# Tuning a minibinder against a DUF4177 domain-containing protein

Target, a DUF4177 domain-containing protein from Desulfobulbaceae: MTPQPYHPAEFRDLLIPSELDWVRDKSMVVKTDSFAGGVLYFSGRVEVNSLTDYFITSMRNSGWKLVGSVKYRDVLMAFNKPYKTATIVISEAEMGRRANVSIYITEEIAKEKGSQLEDATPQPRPFSF

Starting minibinder: DDDLDEEEQIAFLANLILNHPKSKKATITFGGRSVELEFDSDVSSDEIAEALTEAVEFLKENQ

Predicted starting complex, target first:
């Protein structure tokens, strides 16, 4: 039986690989009648480069567009799709044997009145890492 | 310290709430548990951040 990737909470456009555990005690989600947003934290025994390749592929397969990335010590990748944004930050721990992942996700909830979506949430600027 | 990282997370979420001003109620989930907050229509970013901070502290205490 192959372990399966999973969705954190209601963010069905995110597929987290089974090697990452969702750290609920460091994660926050806010939901209103017009949007959902979250800062989701994960950790697991996996290399940063493997996660980087995974997320590039999995986000593309879920319809996200990679709009920017920075690689210095940490990897930061910014994605968007209509009415949604995601920023994924990947850092190494334990001399590269583990990785920590933070995902900043926003999701606007469409309403019958589309005029409220015409000025969709601006793309977050890349963090300076 | 941990306060700085959490403060940045709260600021991110508070700005999201502020940028969607027609929402009067927000549910915040931390550690798998939730609390509902209600805001006045003229709420400020600082007031939202304070409410989120208090909500997270409440949820931490009930672990």
């Amino acid at each position: 039986m192959t372990p399966q990737p999973y969705h954190p909470a209601e963010f069905r456009d995110l597929l987290i690989p089974s090697e990452l555990d969702w750290v609920r005690d460091k994660s926050m989600v806010v939901k209103t009648d017009s949007f959902a947003g979250g800062v989701l934290y994960f950790s697991g025994r996996v290399e940063v480069n493997s996660l980087t390749d995974y997320f590039i592929t999995s986000m593309r397969n879920s319809g996200w567009k990679l709009v920017g990335s920075v690689k210095y010590r940490d990897v930061l990748m910014a994605f968007n799709k209509p009415y949604k944004t995601a920023t994924i930050v990947i850092s190494e721990a334990e001399m590269g044997r583990r990785a920590n992942v933070s995902i900043y996700i926003t999701e606007e909830i469409a309403k019958e009145k589309g005029s409220q979506l015409e000025d969709a949430t601006p793309q977050p600027r890349p963090f300076s890492f | 310290d941990d306060d700085l990282d959490e403060e940045e997370q709260i600021a991110f979420l508070a700005n999201l709430i502020l940028n969607h001003p027609k929402s009067k109620k927000a549910t915040i989930t931390f550690g798998g548990r939730s609390v509902e907050l209600e805001f006045d229509s003229d709420v400020s970013s600082d007031e939202i951040a304070e409410a989120l901070t208090e909500a997270v502290e409440f949820l931490k205490e009930n672990q």

The site is a patch of target sheet and neighbouring loops. The binder's first helix lies across target M28, V30, F35, V39 and Y104, while its first strand pairs with the backbone of target V29 and K31. All structures and outcomes here are computed predictions, judged at the interface, and none is measured.

Each mutant is built on the best design so far and compared with it. Mutations always refer to the binder.

## The first helix and the loop after it

The first mutant is Q9L, replacing a helix glutamine that rests against target M28 and V39. Predicted affinity falls. Leucine touches the same residues, so the contacts don't explain the loss, though the position may prefer a side chain that can hydrogen bond.

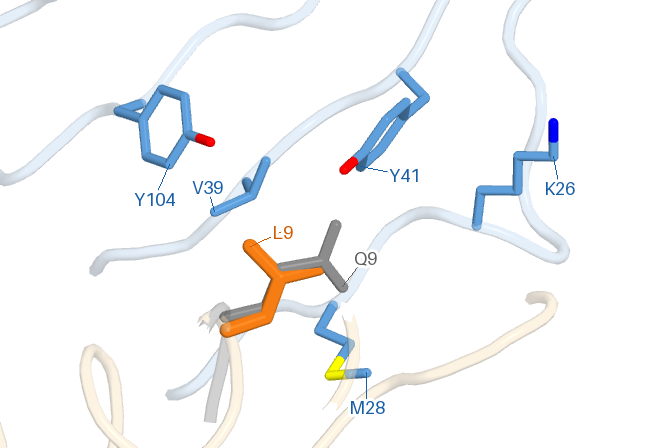
Q9L near target M28, V39 and Y41, with the old side chain in gray, the new one in orange and target residues in blue. Throughout, dashed lines are the polar contacts of just the one model drawn; the text follows the consensus of the predictions, so the two can differ.

Next come L16V and T29K. Binder L16 lies against target F35 and T106, and binder T29 pairs with target V29 through the backbone. The pair lowers predicted affinity. Lysine keeps the strand pairing and adds contact with V29, but valine no longer reaches T106. Binder L13 picks up target G37, while binder E6 and Q9 lose target M28. The shorter valine may reseat the helix, though either mutation could be responsible.

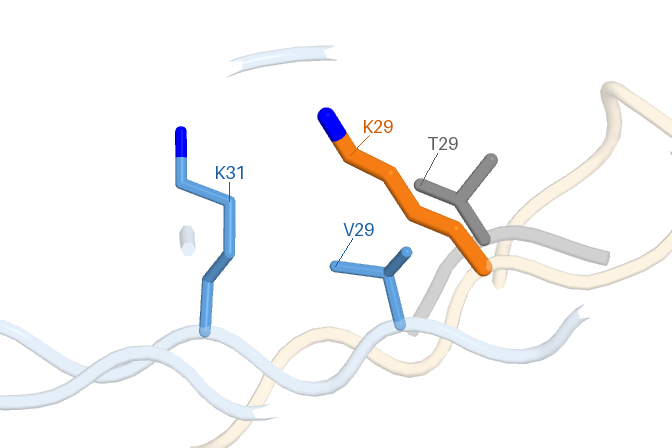
T29K with target V29 and K31.

H20R changes a loop histidine that leans on target F35. Predicted affinity drops, even though arginine keeps that contact and adds a salt bridge to target E108. An exposed ion pair may not repay the cost of desolvating and ordering a long side chain.

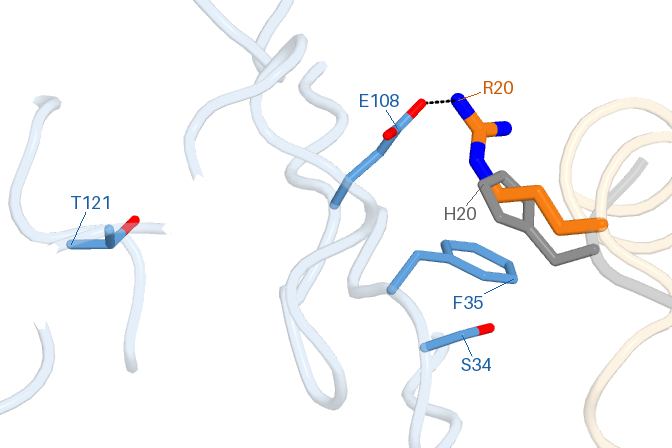
H20R with target S34, F35 and E108.

The following mutant combines D5R, where the aspartate has no steady target contact, with H20E, at the same histidine beside target F35. Predicted affinity rises, and both mutations are carried forward.

Binder R5 lies against target K26 and Y41, despite sharing the lysine's charge. Binder E20 still touches F35 and accepts hydrogen bonds from target T32 and S34. Meanwhile, binder S23 lets go of T32 and binder I17 loses F35. A carboxylate suits those target hydroxyls, but the arginine's new packing could matter just as much.

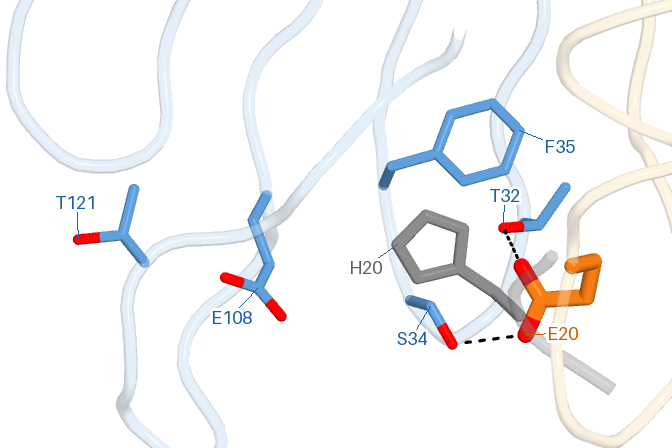
H20E with target T32, S34 and F35.

## The paired strand and its surroundings

D2E, F30Y and A51N arrive together. Binder D2 forms a salt bridge with target K26, binder F30 sits against target D25, and A51 in the second helix has no regular partner. Predicted affinity is essentially unchanged, so none is kept. Glutamate preserves the salt bridge, and asparagine stays clear of the target. Tyrosine adds a hydrogen bond to the D25 backbone and touches target M28, without a net benefit in this combination.

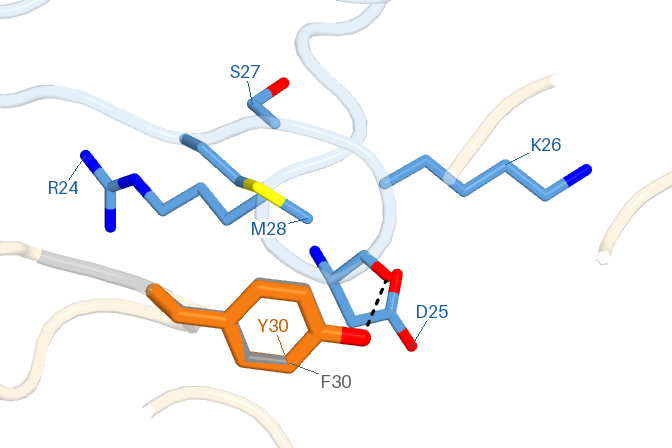
F30Y with target R24, D25 and M28.

K25S and E36I alter the binder's sheet, where K25 only grazes target K31 and T32, and E36 makes no lasting target contact. Here predicted affinity falls. Neither replacement gains a partner, and binder E20 loses its hydrogen bond to target T32. The effect may be indirect, through the way the sheet holds that loop.

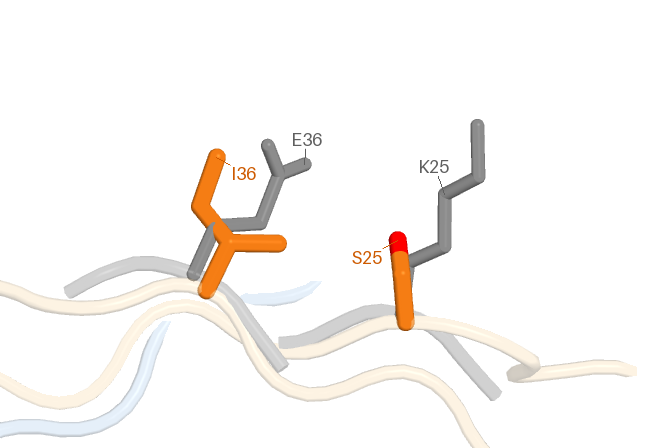
K25S and E36I, with no target residue close enough to draw.

A26H, T27N and I28R rewrite a stretch of the first strand. Binder A26 brushes target V30, K31 and T32, binder T27 pairs with the K31 backbone, and binder I28 rests on V30. Predicted affinity falls sharply, and the binder can no longer be placed reliably. Arginine brings a charge to a hydrophobic contact, histidine adds bulk, and asparagine favors strands less than threonine does. Any of these could contribute.

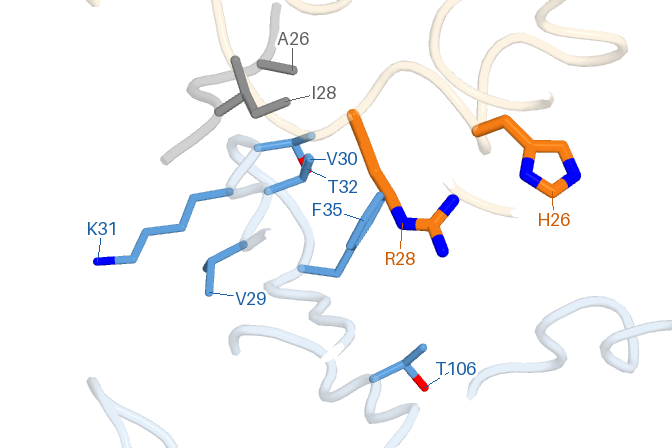
I28R and A26H, laid onto the earlier design's pose, with target V30, K31 and T32.

## The middle and end of the first helix

L16I comes with E20K. Binder L16 touches target F35, as does binder E20, which also hydrogen bonds to target T32 and S34. The result is a large fall in predicted affinity, with no trustworthy model of the complex. Lysine cannot accept hydrogen bonds as glutamate does, and isoleucine branches close to the backbone, which suits a helix less well. Their effects can't be separated.

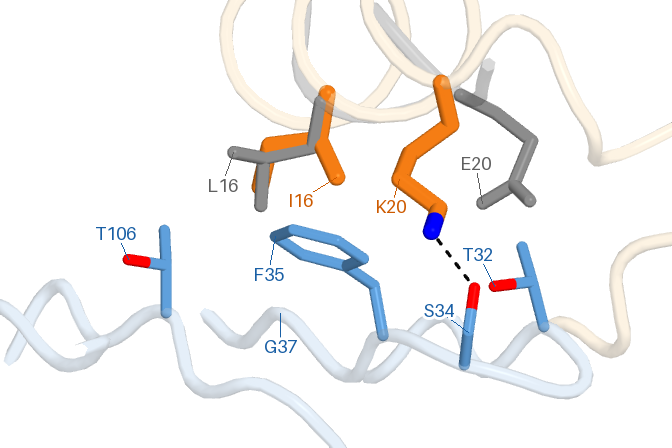
E20K and L16I with target T32, S34, F35 and T106.

F12N replaces the ring that covers target V39, Y104 and T106. Predicted affinity goes down. Asparagine leaves that patch and touches target F127 instead. Binder R5 also loses its packing with target K26 and Y41, and binder Q9 loses a hydrogen bond to the K26 backbone. The ring probably helps seat the helix as well as burying its own patch.

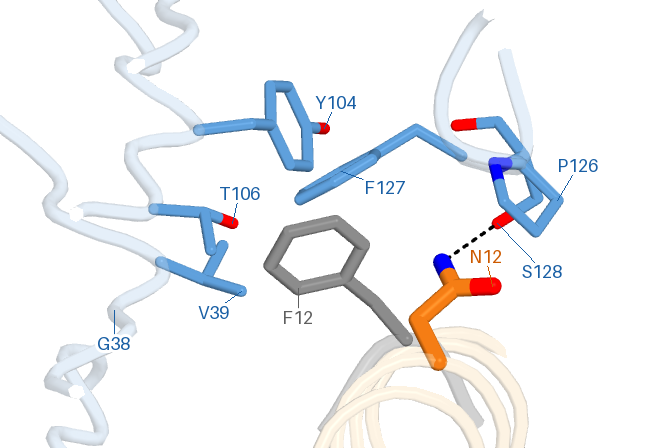
F12N with target V39, Y104, T106 and F127.

N15S changes a helix residue with no steady target partner. Predicted affinity holds about level, and the mutation is not kept. Serine finds no partner either, which likely explains the tolerance, although binder F30 gains contact with target M28.

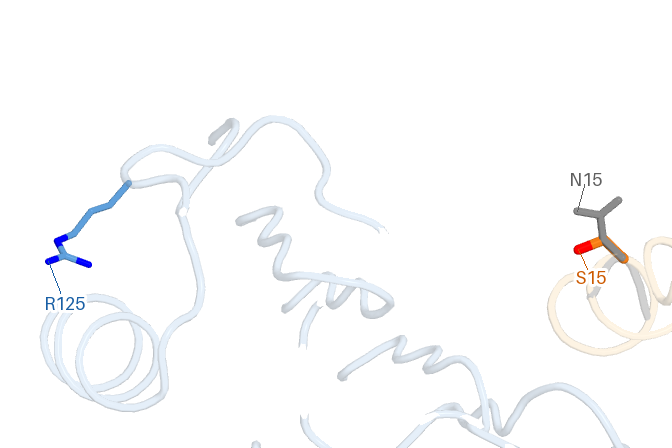
N15S with target R125.

## Around the target's M28, V30 and F35

The next mutant carries I10V, I28L and F30Y, at binder residues that touch target M28, V30 and D25, respectively. Predicted affinity rises, making this the best design so far. Valine and leucine keep their predecessors' partners, and tyrosine again hydrogen bonds to the D25 backbone.

That bond is a tempting explanation, but it also appeared in the earlier F30Y mutant, which gave no gain. A subtly better fit of the aliphatic side chains may contribute, and no single mutation can take the credit.

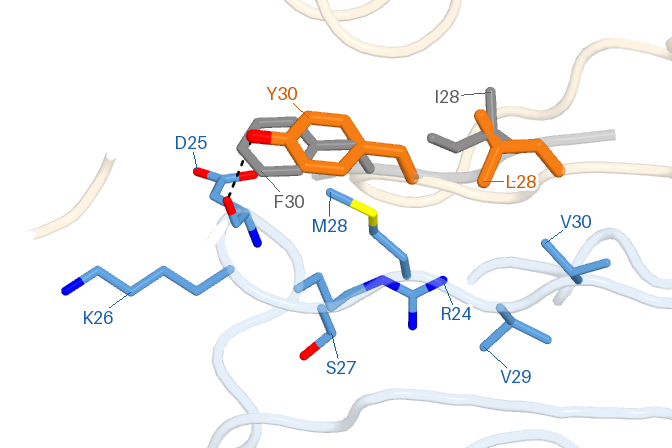
F30Y and I28L with target D25, M28 and V30.

L16Q stands alone, at the leucine against target F35. Predicted affinity falls steeply. Glutamine reaches both F35 and target T106, and binder Y30 gains target M28. Binder E20 moves onto F35 and away from the like charge of target D33, but loses its hydrogen bonds to target T32 and the S34 backbone. A polar amide probably fits this hydrophobic spot poorly and unsettles the adjacent loop.

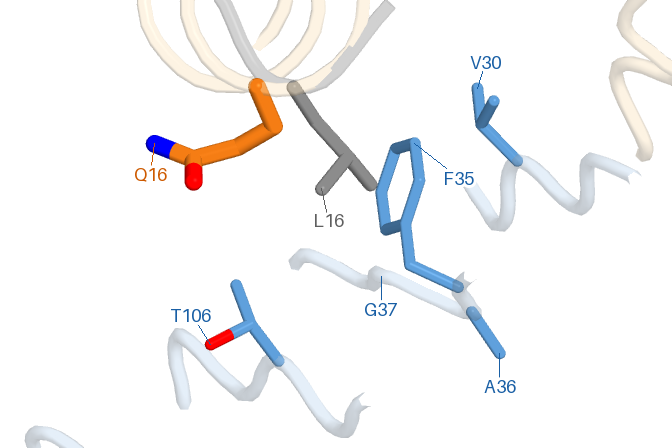
L16Q with target V30, F35 and T106.

F12L, A26K and L28M follow. Binder F12 lies on target V39 and Y104, binder A26 skims target V30, K31 and T32, and binder L28 meets V30. Predicted affinity is far lower, and no dependable binding arrangement emerges. Losing the ring could hurt, as with F12N, and so could placing a long, charged residue near target K31. Both mutants that enlarge binder A26 fare very badly, but each carries other mutations.

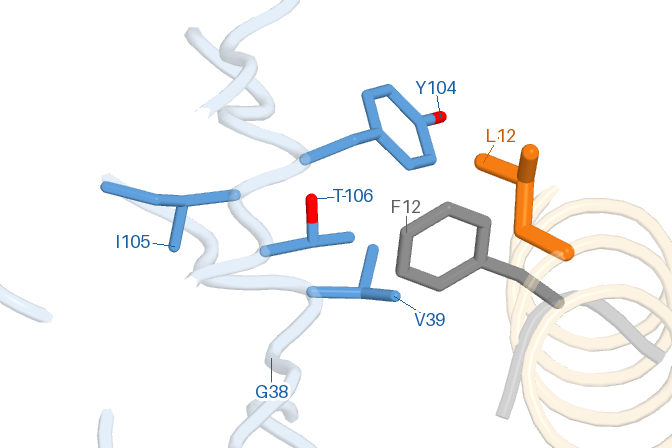
F12L with target V39, Y104 and T106.

## Along the binder's helices and second strand

Q9S shortens the glutamine that touches target M28 and V39 and hydrogen bonds to the target K26 backbone. Predicted affinity goes up, and the mutation is carried forward. Serine keeps the packing and trades the backbone bond for one to target Y41. Together with Q9L, this suggests that the position rewards a compact polar group able to meet the tyrosine's hydroxyl.

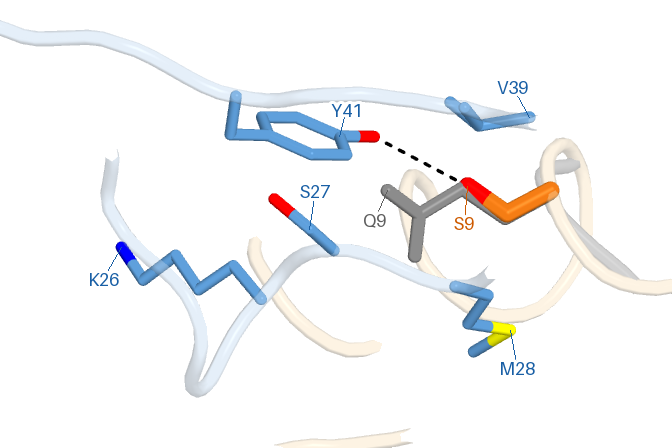
Q9S with target K26, M28, V39 and Y41.

E54K reverses a charge on the second helix, at a residue with no consistent target contact. Predicted affinity hardly moves, and glutamate stays. The lysine doesn't engage the target either, so it is probably too remote to matter.

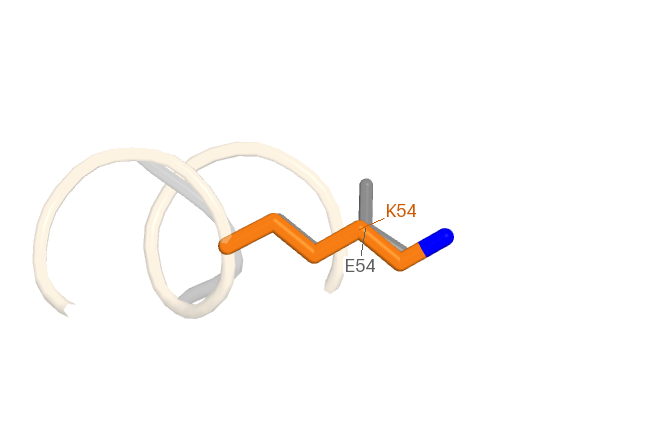
E54K, with no target residue close enough to draw.

L16N is paired with V35T. Binder L16 now nestles against target V30, F35 and A36, while binder V35, in the second strand, has no steady target partner. Predicted affinity declines.

Threonine stays off the target, and asparagine touches F35 and T106 but loses V30 and A36. Binder I17 and E20 gain contact with F35, while binder E6 loses target M28. E20 also gives up its bond to target T32 and shifts from target D33 toward another like charge, target E108. The resemblance to L16Q makes the amide the likelier cause.

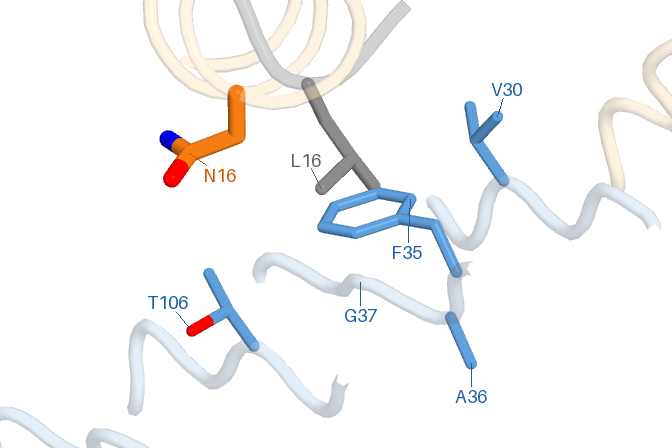
L16N with target V30, F35, A36 and T106.

V35T is then tested alone, again replacing the valine that sits away from the interface. Predicted affinity stays about the same, and the mutation is not kept. Threonine has a similar shape and makes no steady target contact. This points to L16N as the source of the previous loss.

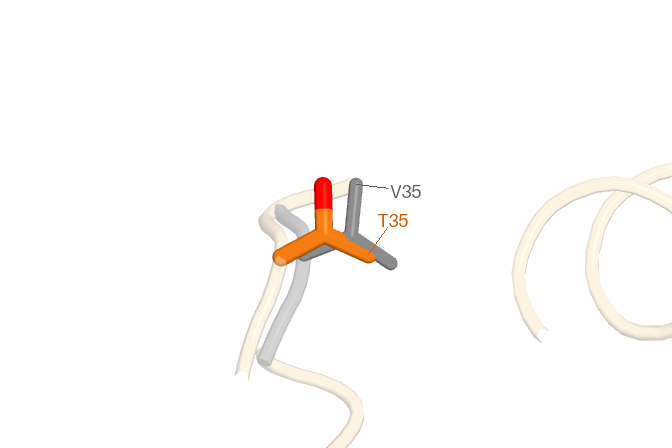
V35T, with no target residue close enough to draw.

## The whole interface

The best design overall carries D5R, Q9S, I10V, H20E, I28L and F30Y. Its predicted affinity is far above that of the start, and its interface is modelled with confidence.

Final sequence: DDDLREEESVAFLANLILNEPKSKKATLTYGGRSVELEFDSDVSSDEIAEALTEAVEFLKENQ

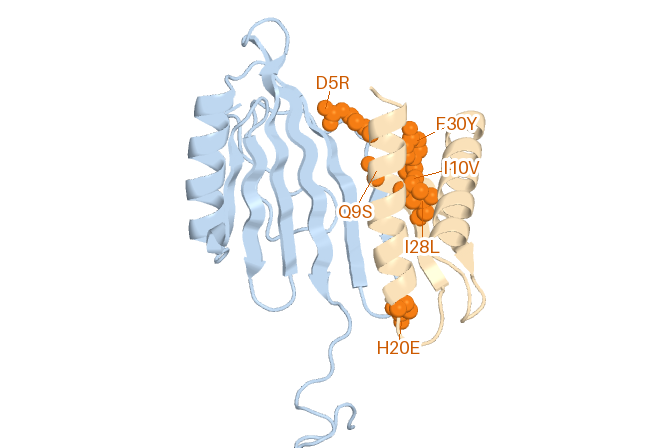
The final complex, with the target in pale blue, the binder in pale orange and side chains that differ from the start as orange spheres.

The predictions favor a hydrophobic helix face laid across the target's sheet. That means an aromatic ring at binder position 12 over target V39, Y104 and T106, and leucine at position 16 against target V30, F35 and A36. Aliphatic residues at binder positions 10, 13, 17, 28 and 56 cover target M28 and V30. Alongside, binder T27, T29 and G31 make backbone hydrogen bonds to target K31, V29 and R24.

At the rim, the predictions favor well-placed polar groups, most clearly serine at binder position 9, bonded to target Y41. The best design also has binder E20 at target T32 and S34, R5 against target Y41, and Y30 at the target D25 backbone, although each arrived with other mutations. Binder D2 keeps its salt bridge to target K26.

The clearest things to avoid are polar amides at binder positions 12 and 16, leucine at 9 and arginine at 20. Lysine at 20, branching near the backbone at 16, bulk at 26 and charge at 28 are suspect, but only from combined mutants. The substitutions tried at positions 15, 35 and 54, which lack steady target contacts, make little predicted difference.